# Substitutions in a minibinder against an adhesin GIN domain protein

The target is the auto-transporter adhesin head GIN domain-containing protein from Flavobacteriales.

Target sequence: MRIWFVSLFLLVATFCYSQKSIKKKFRGTYEGEIPSYQVFNGSLPLEIAKTSISVELSKSKISMKIGMLSYEGNLSLSSTETEIIILATIEGLSIPEKITLNKKNKAMIRFGRSPQPNARLTKVKRSKK

Starting binder sequence: QPPEMSPETKKRLREALRENGYTESRIEKIVKLFPGLKERKDPKPYSSQYLLALADQAEEEAAKAAQ

All structures and binding effects described here are computed predictions, which only experiments could confirm.

1. The first candidate has leucine in place of Ala53 and histidine in place of Glu59, both in the binder's third helix. Ala53 rests against target Val39 and Ile48, and Glu59 against target Leu69. It ranks lower than the starting design, which remains the parent sequence. No reliable binding arrangement emerges. Leucine may be too large for the space alanine fills, though the histidine could also be responsible.

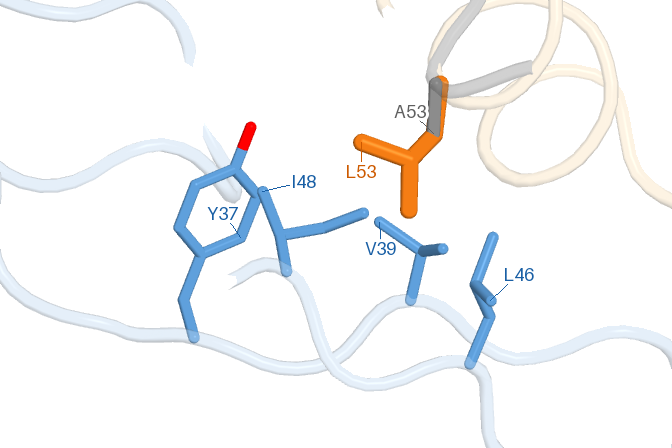
Leucine in place of Ala53, overlaid on the parent's pose, with the old side chain gray, the new one orange and target Tyr37, Val39, Leu46 and Ile48 blue. Each close-up shows one of several predicted models, with close polar atoms joined by dashes; the text counts only contacts that most of the models share.

2. Next come leucine in place of Tyr50 and asparagine in place of Gln67. Tyr50, in the third helix, lies against target Val39, Asn41 and Leu46, while the terminal Gln67 meets target Met68. Predicted affinity decreases, and neither substitution is kept. The new contacts are uncertain, but leucine may cover this strand surface less well than a flat aromatic ring.

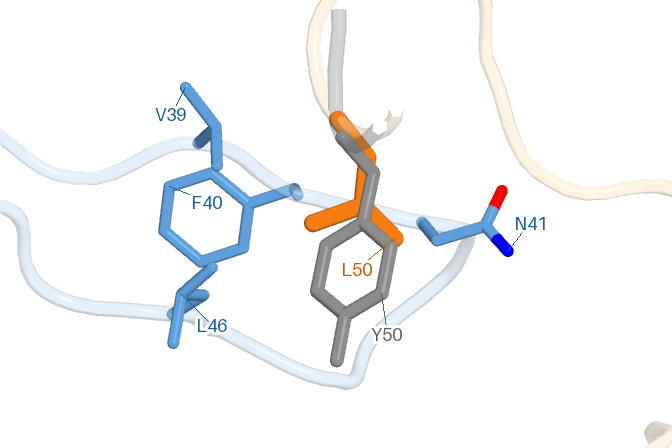
Leucine in place of Tyr50, beside target Val39, Phe40, Asn41 and Leu46.

3. This candidate carries glutamate in place of Gly21, lysine in place of Arg26 and lysine in place of Ser47. The original residues all hydrogen-bond to the target: Gly21 to Ser94, Arg26 to Tyr71, and Ser47 to Phe40 and Asn41. The result is a predicted loss, so the parent sequence stands. The binder cannot be placed with confidence, and disturbing any of these polar contacts might be the cause.

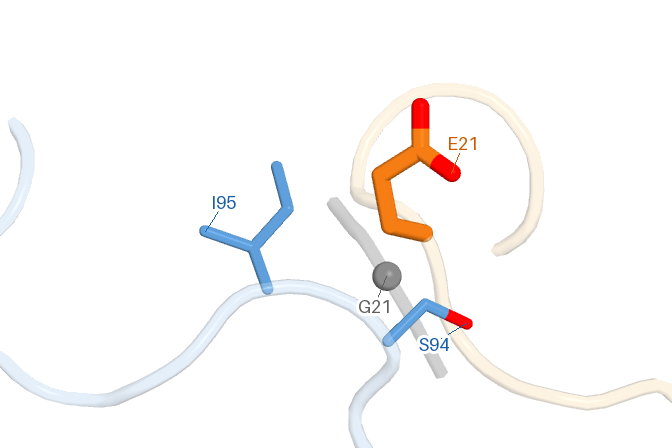
Glutamate in place of Gly21, near target Ser94 and Ile95.

4. Isoleucine goes in place of both Arg26 and Leu54. From the second helix, Arg26 bonds to target Tyr71 and touches Gly92; from the third, Leu54 touches target Leu46. The candidate is inferior by the score and is dropped. Its position on the target is unresolved. Isoleucine cannot supply arginine's side-chain hydrogen bond, and its branching near the backbone may suit either helix less well.

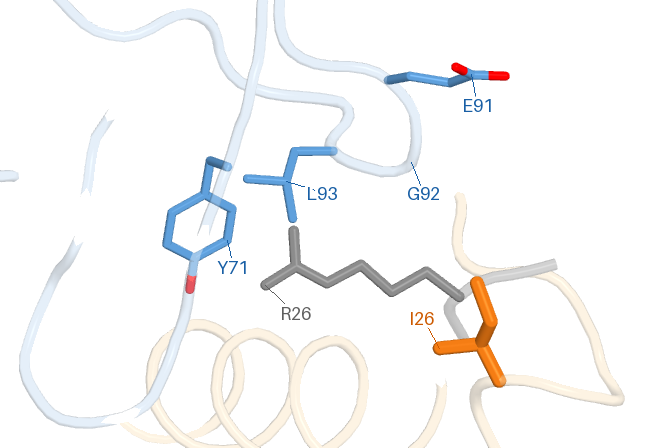
Isoleucine in place of Arg26, with target Tyr71, Glu91, Gly92 and Leu93.

5. Arginine in place of Tyr22 is paired with alanine in place of Glu61. Tyr22 sits in a loop against target Leu93, whereas Glu61, in the third helix, has no lasting target contact. Predicted affinity increases greatly, and this becomes the parent sequence. Binder Asn20 gains a hydrogen bond to the backbone of target Ser114, and binder Thr23 settles against target Leu93 and Ser94. Arg22 itself lies near target Arg113, a pairing of like charges that does not explain the gain. The loop may be better seated, or Ala61, still without a steady contact, may stabilize its helix.

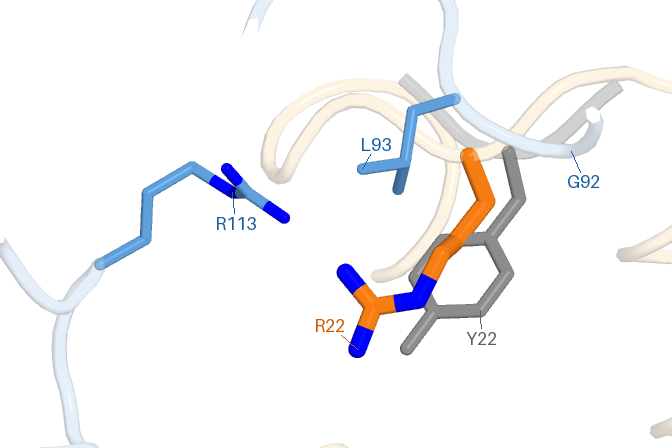
Arginine in place of Tyr22, with target Gly92, Leu93 and Arg113.

6. The substitutions are serine in place of Tyr46, isoleucine in place of Ala63 and arginine in place of Gln67. Tyr46 contacts target Asn41, Ala63 contacts target Met68 and Leu69, and Gln67 also reaches that methionine. The candidate ranks far lower and is set aside. With no dependable model of the complex, lost ring packing at position 46 and crowding at position 63 are only possibilities.

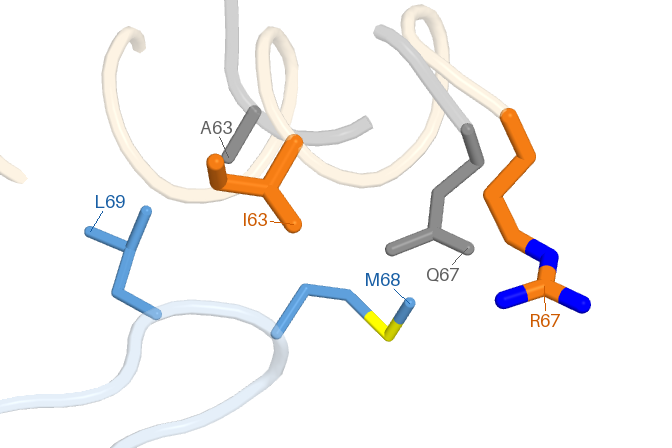
Isoleucine in place of Ala63 and arginine in place of Gln67, beside target Met68 and Leu69.

7. Isoleucine in place of Gly21 accompanies a return to tyrosine in place of Arg22. The Gly21 backbone hydrogen-bonds to target Ser94, and Arg22 neighbors target Arg113. A large predicted loss leaves the parent sequence unchanged. The binding geometry is uncertain. The loop may need a backbone shape that glycine adopts easily, and the reversion may also undo part of the earlier gain.

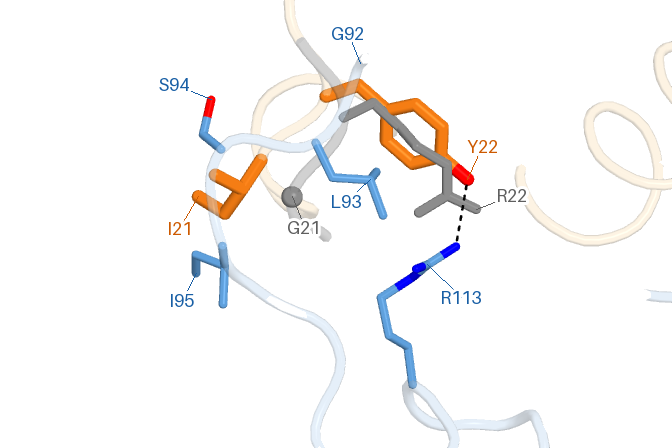
Isoleucine in place of Gly21 and tyrosine in place of Arg22, near target Leu93, Ser94 and Arg113.

8. The third helix receives lysine in place of Gln49 and phenylalanine in place of Tyr50. Gln49 touches target Val39 and Pro115 and hydrogen-bonds to Ser114, while Tyr50 now lies on target Phe40, Asn41 and Leu46. This candidate is expected to be a stronger binder, and both substitutions carry forward. Phe50 preserves the ring's contacts, suggesting that the hydroxyl is dispensable, and Lys49 retains only target Pro115. Phenylalanine may be easier to bury, but the contacts alone do not account for the improvement.

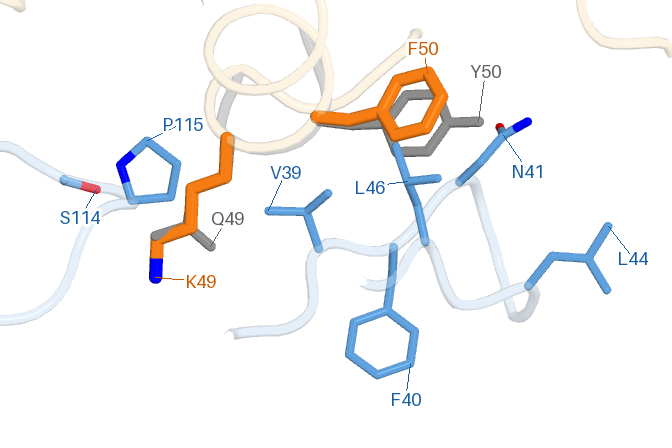
Phenylalanine in place of Tyr50 and lysine in place of Gln49, with target Val39, Phe40, Asn41, Leu46, Ser114 and Pro115.

9. Here the binder has glutamate in place of Arg26 and glycine in place of Ser47. Arg26 engages target Tyr71 and Gly92, while Ser47 by now only grazes target Phe40. Predicted affinity decreases sharply, and the parent sequence is retained. No trustworthy arrangement is found. Glutamate is shorter than arginine and opposite in charge, so it may fail to reproduce those contacts, and glycine may loosen its loop.

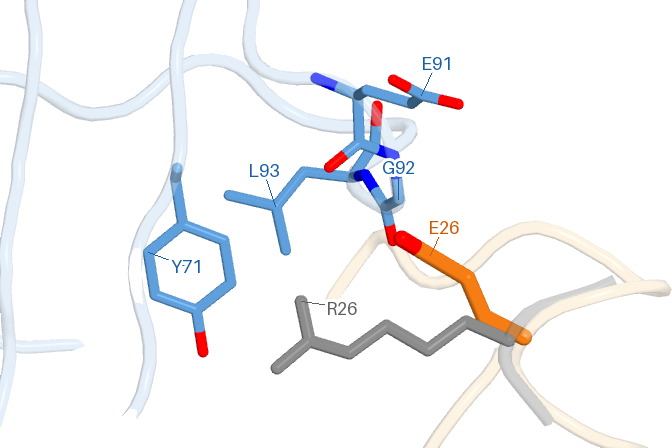
Glutamate in place of Arg26, overlaid on the parent's pose near target Tyr71, Glu91 and Gly92.

10. This candidate combines glutamine in place of Lys49, glutamate in place of Asp56 and serine in place of Glu59. Lys49 rests on target Pro115, Asp56 brushes target Tyr37 and Gln116, and Glu59 just reaches target Leu69. It is far inferior by the score and is not kept. Its contacts cannot be assigned reliably, and the modest original ones offer no clear explanation for so large a drop.

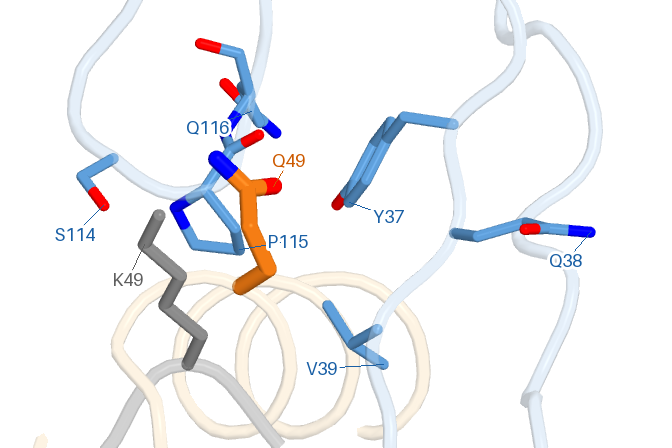
Glutamine in place of Lys49, overlaid on the parent's pose near target Val39, Ser114 and Pro115.

11. Glutamate in place of Asn20 comes with tryptophan in place of Lys49 and tyrosine in place of Ala63. Asn20 bonds to the backbone of target Ser114, Lys49 meets target Pro115, and Ala63 meets target Met68 and Leu69. The candidate is expected to be a much weaker binder and is discarded. Its placement is doubtful. The large rings may not fit, and glutamate lacks asparagine's side-chain hydrogen-bond donor.

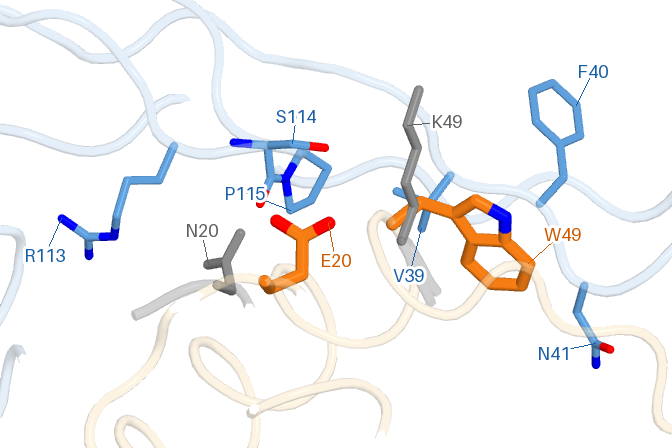
Tryptophan in place of Lys49 and glutamate in place of Asn20, overlaid on the parent's pose near target Val39, Arg113, Ser114 and Pro115.

12. The binder takes proline in place of Glu4, leucine in place of Met5 and glutamine in place of Glu60. The first two positions make no steady target contact; Glu60 lies against target Gly67 and Met68 and bonds to the latter's backbone. The candidate ranks higher and becomes the parent sequence. Gln60 hydrogen-bonds to the backbones of target Ile66 and Met68 and touches Gly67 and Leu69. Binder Asn20 gains packing and a backbone hydrogen bond with target Arg113, and binder Asp56 bonds to target Gln116. A neutral residue may suit position 60 better than a charged one, although Pro4 and Leu5 could help indirectly.

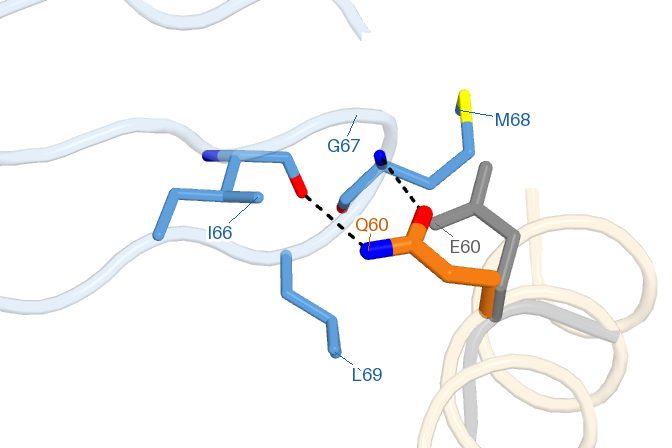
Glutamine in place of Glu60, beside target Ile66, Gly67, Met68 and Leu69.

13. Leucine in place of Asn20 is combined with phenylalanine in place of Gln67. Asn20, in the first helix, hydrogen-bonds with target Arg113 and Ser114, while Gln67 has only a glancing contact with target Met68. The predicted loss is large, and neither is adopted. Although the complex is poorly defined, leucine's side chain cannot bond to target Ser114, which plausibly contributes.

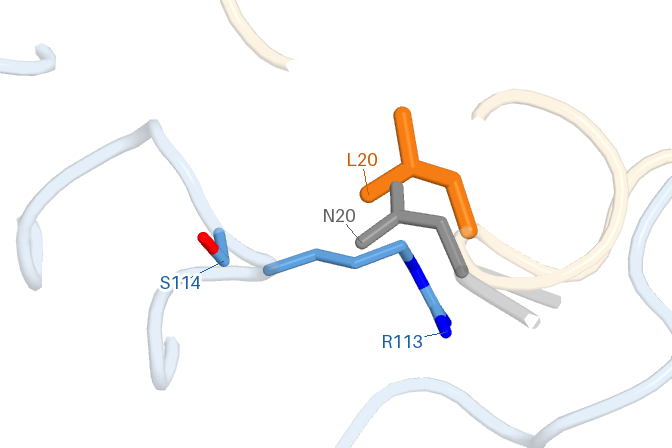
Leucine in place of Asn20, overlaid on the parent's pose beside target Arg113 and Ser114.

14. The next pair is phenylalanine in place of Gly21 and alanine in place of Gln57. Gly21 bonds through its backbone to target Ser94, and Gln57 lightly contacts target Ile48. This candidate ranks far below the parent sequence, which stays. No convincing bound structure results. As with glutamate and isoleucine, position 21 may have little room for a side chain, though none of these substitutions is tested alone.

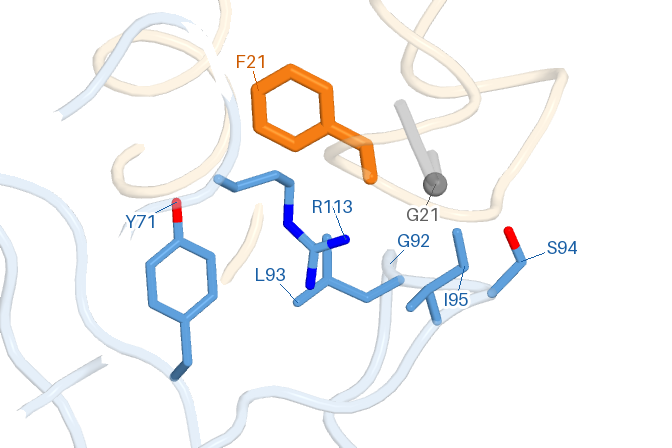
Phenylalanine in place of Gly21, overlaid on the parent's pose near target Leu93, Ser94, Ile95 and Arg113.

15. Alanine goes in place of Arg22, which is close to target Arg113, and methionine in place of Glu59, which skims target Leu69. Predicted affinity decreases greatly, so both are dropped. The new contacts are undetermined. Removing the like-charge pairing brings no net benefit in this combination, perhaps because arginine helps shape the binder loop.

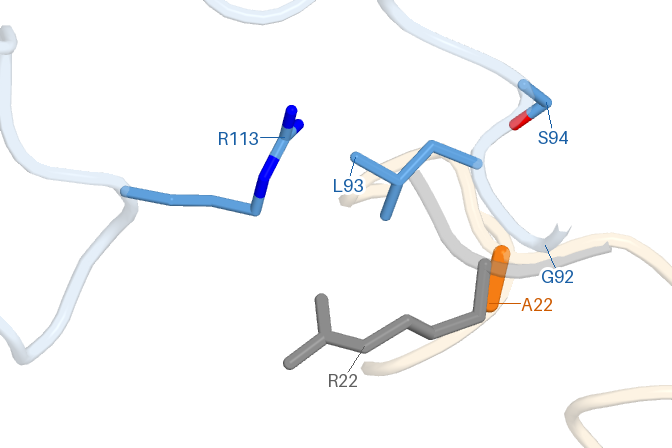
Alanine in place of Arg22, overlaid on the parent's pose near target Leu93, Ser94 and Arg113.

16. This candidate has serine in place of Thr23, leucine in place of Arg26 and glutamine in place of Lys49. Thr23 shares a backbone hydrogen bond with target Gly92 and lies along Gly92, Leu93 and Ser94. Arg26 engages target Tyr71 and Gly92, and Lys49 touches target Pro115. By the score it is far inferior, and the parent sequence holds. The binder finds no well-defined position, possibly because losing threonine's methyl group and arginine's hydrogen bond undermines neighboring contacts.

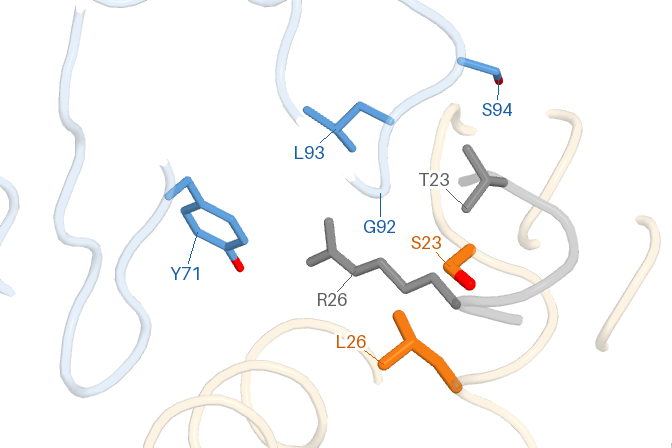
Serine in place of Thr23 and leucine in place of Arg26, overlaid on the parent's pose with target Tyr71, Gly92, Leu93 and Ser94.

17. Histidine in place of Glu19 joins leucine in place of Gln60. Glu19 scarcely reaches target Ile95, while Gln60 bonds to the backbones of target Ile66 and Met68. Predicted affinity is essentially unchanged, and the parent sequence is kept. His19 remains marginal, and Leu60 nestles against target Thr51, Ile66 and Leu69. Binder Thr23 adds a hydrogen bond to target Gly92, and binder Gln57 and Glu59 settle onto target Ile48 and Leu69, respectively. These contacts may offset the lost glutamine bonds.

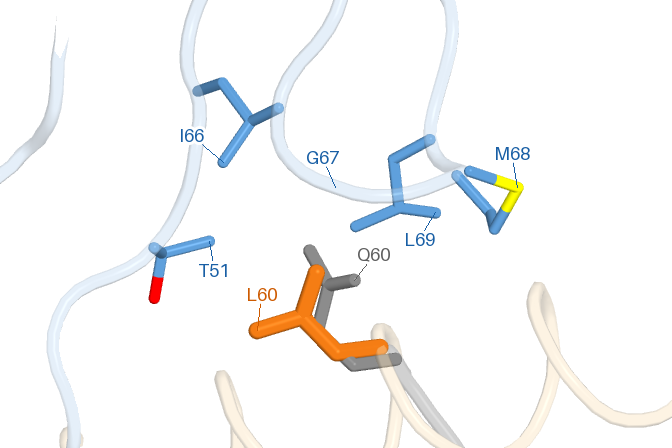
Leucine in place of Gln60, with target Thr51, Ile66, Met68 and Leu69.

18. Two loop positions change, with serine in place of Arg22 and aspartate in place of Tyr46. Arg22 sits near target Arg113, and Tyr46 now only brushes target Asn41. Expected to be a much weaker binder, the candidate is not retained. Its geometry is too uncertain to explain why, though this is another loss that accompanies removal of Arg22.

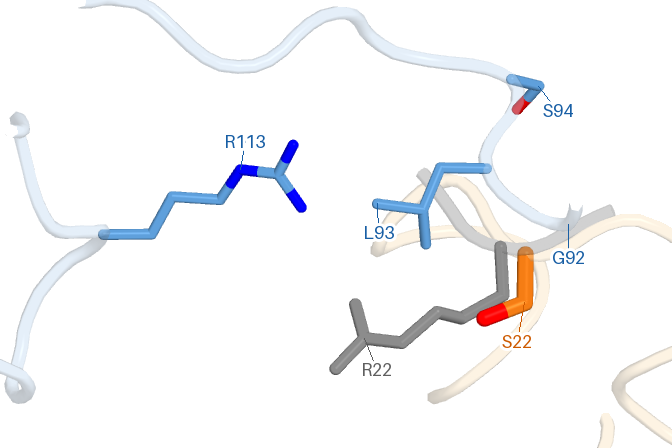
Serine in place of Arg22, near target Gly92, Leu93, Ser94 and Arg113.

19. Methionine in place of Arg18 is paired with tryptophan in place of Tyr46. The original residues make faint contacts with target Ser94 and Asn41, respectively. There is a large predicted loss, and neither substitution carries forward. Met18 has no steady contact, while Trp46 rests on target Asn41 and binder Leu54 on target Leu46. However, binder Asp56 loses its bond to target Gln116, Gln60 leaves target Gly67, and Arg22 is no longer near target Arg113. Added local packing may come at the cost of fit elsewhere.

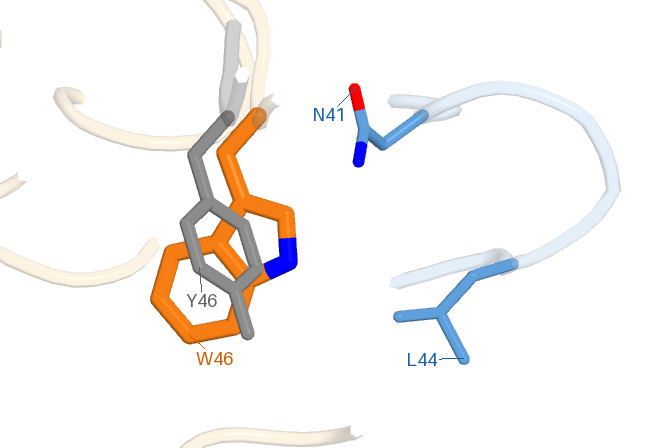
Tryptophan in place of Tyr46, beside target Asn41 and Leu44.

The best design overall is candidate 12, which ranks far higher than the start and has a confidently predicted interface. It carries Pro4, Leu5, Arg22, Lys49, Phe50, Gln60 and Ala61.

Final binder sequence: QPPPLSPETKKRLREALRENGRTESRIEKIVKLFPGLKERKDPKPYSSKFLLALADQAEQAAAKAAQ

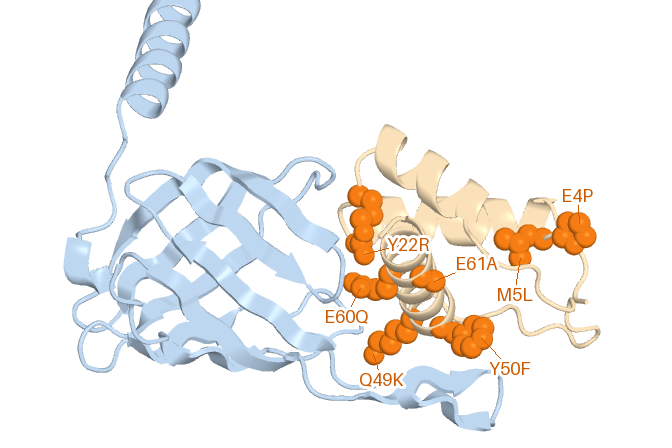
The whole final complex, with the target pale blue, the binder pale orange and side chains that differ from the start as orange spheres.

The predictions favor a binder whose residues 20 to 26 form hydrogen bonds with the target, many involving backbone. That means an amide at Asn20 for target Arg113 and Ser114, glycine at 21 against target Ser94, threonine at 23 along target Gly92 to Ser94, and arginine at 26 reaching target Tyr71. Arg22 is also favored, despite the nearby positive charge.

Along the third helix, they favor Lys49 and Leu52 against target Pro115, an aromatic ring at 50 over target Phe40, Asn41 and Leu46, and Asp56 bonding to target Gln116. Small alanines fit at 53, against target Val39 and Ile48, and at 63, against target Met68 and Leu69. Position 60 appears to suit a neutral side chain, either hydrogen-bonding glutamine or nonpolar leucine.

The predictions argue against adding bulk at binder positions 21, 53 and 63, and against replacing Asn20, Arg22, Arg26 or Tyr46. Because every candidate changes several residues, each of these preferences is an inference from combinations.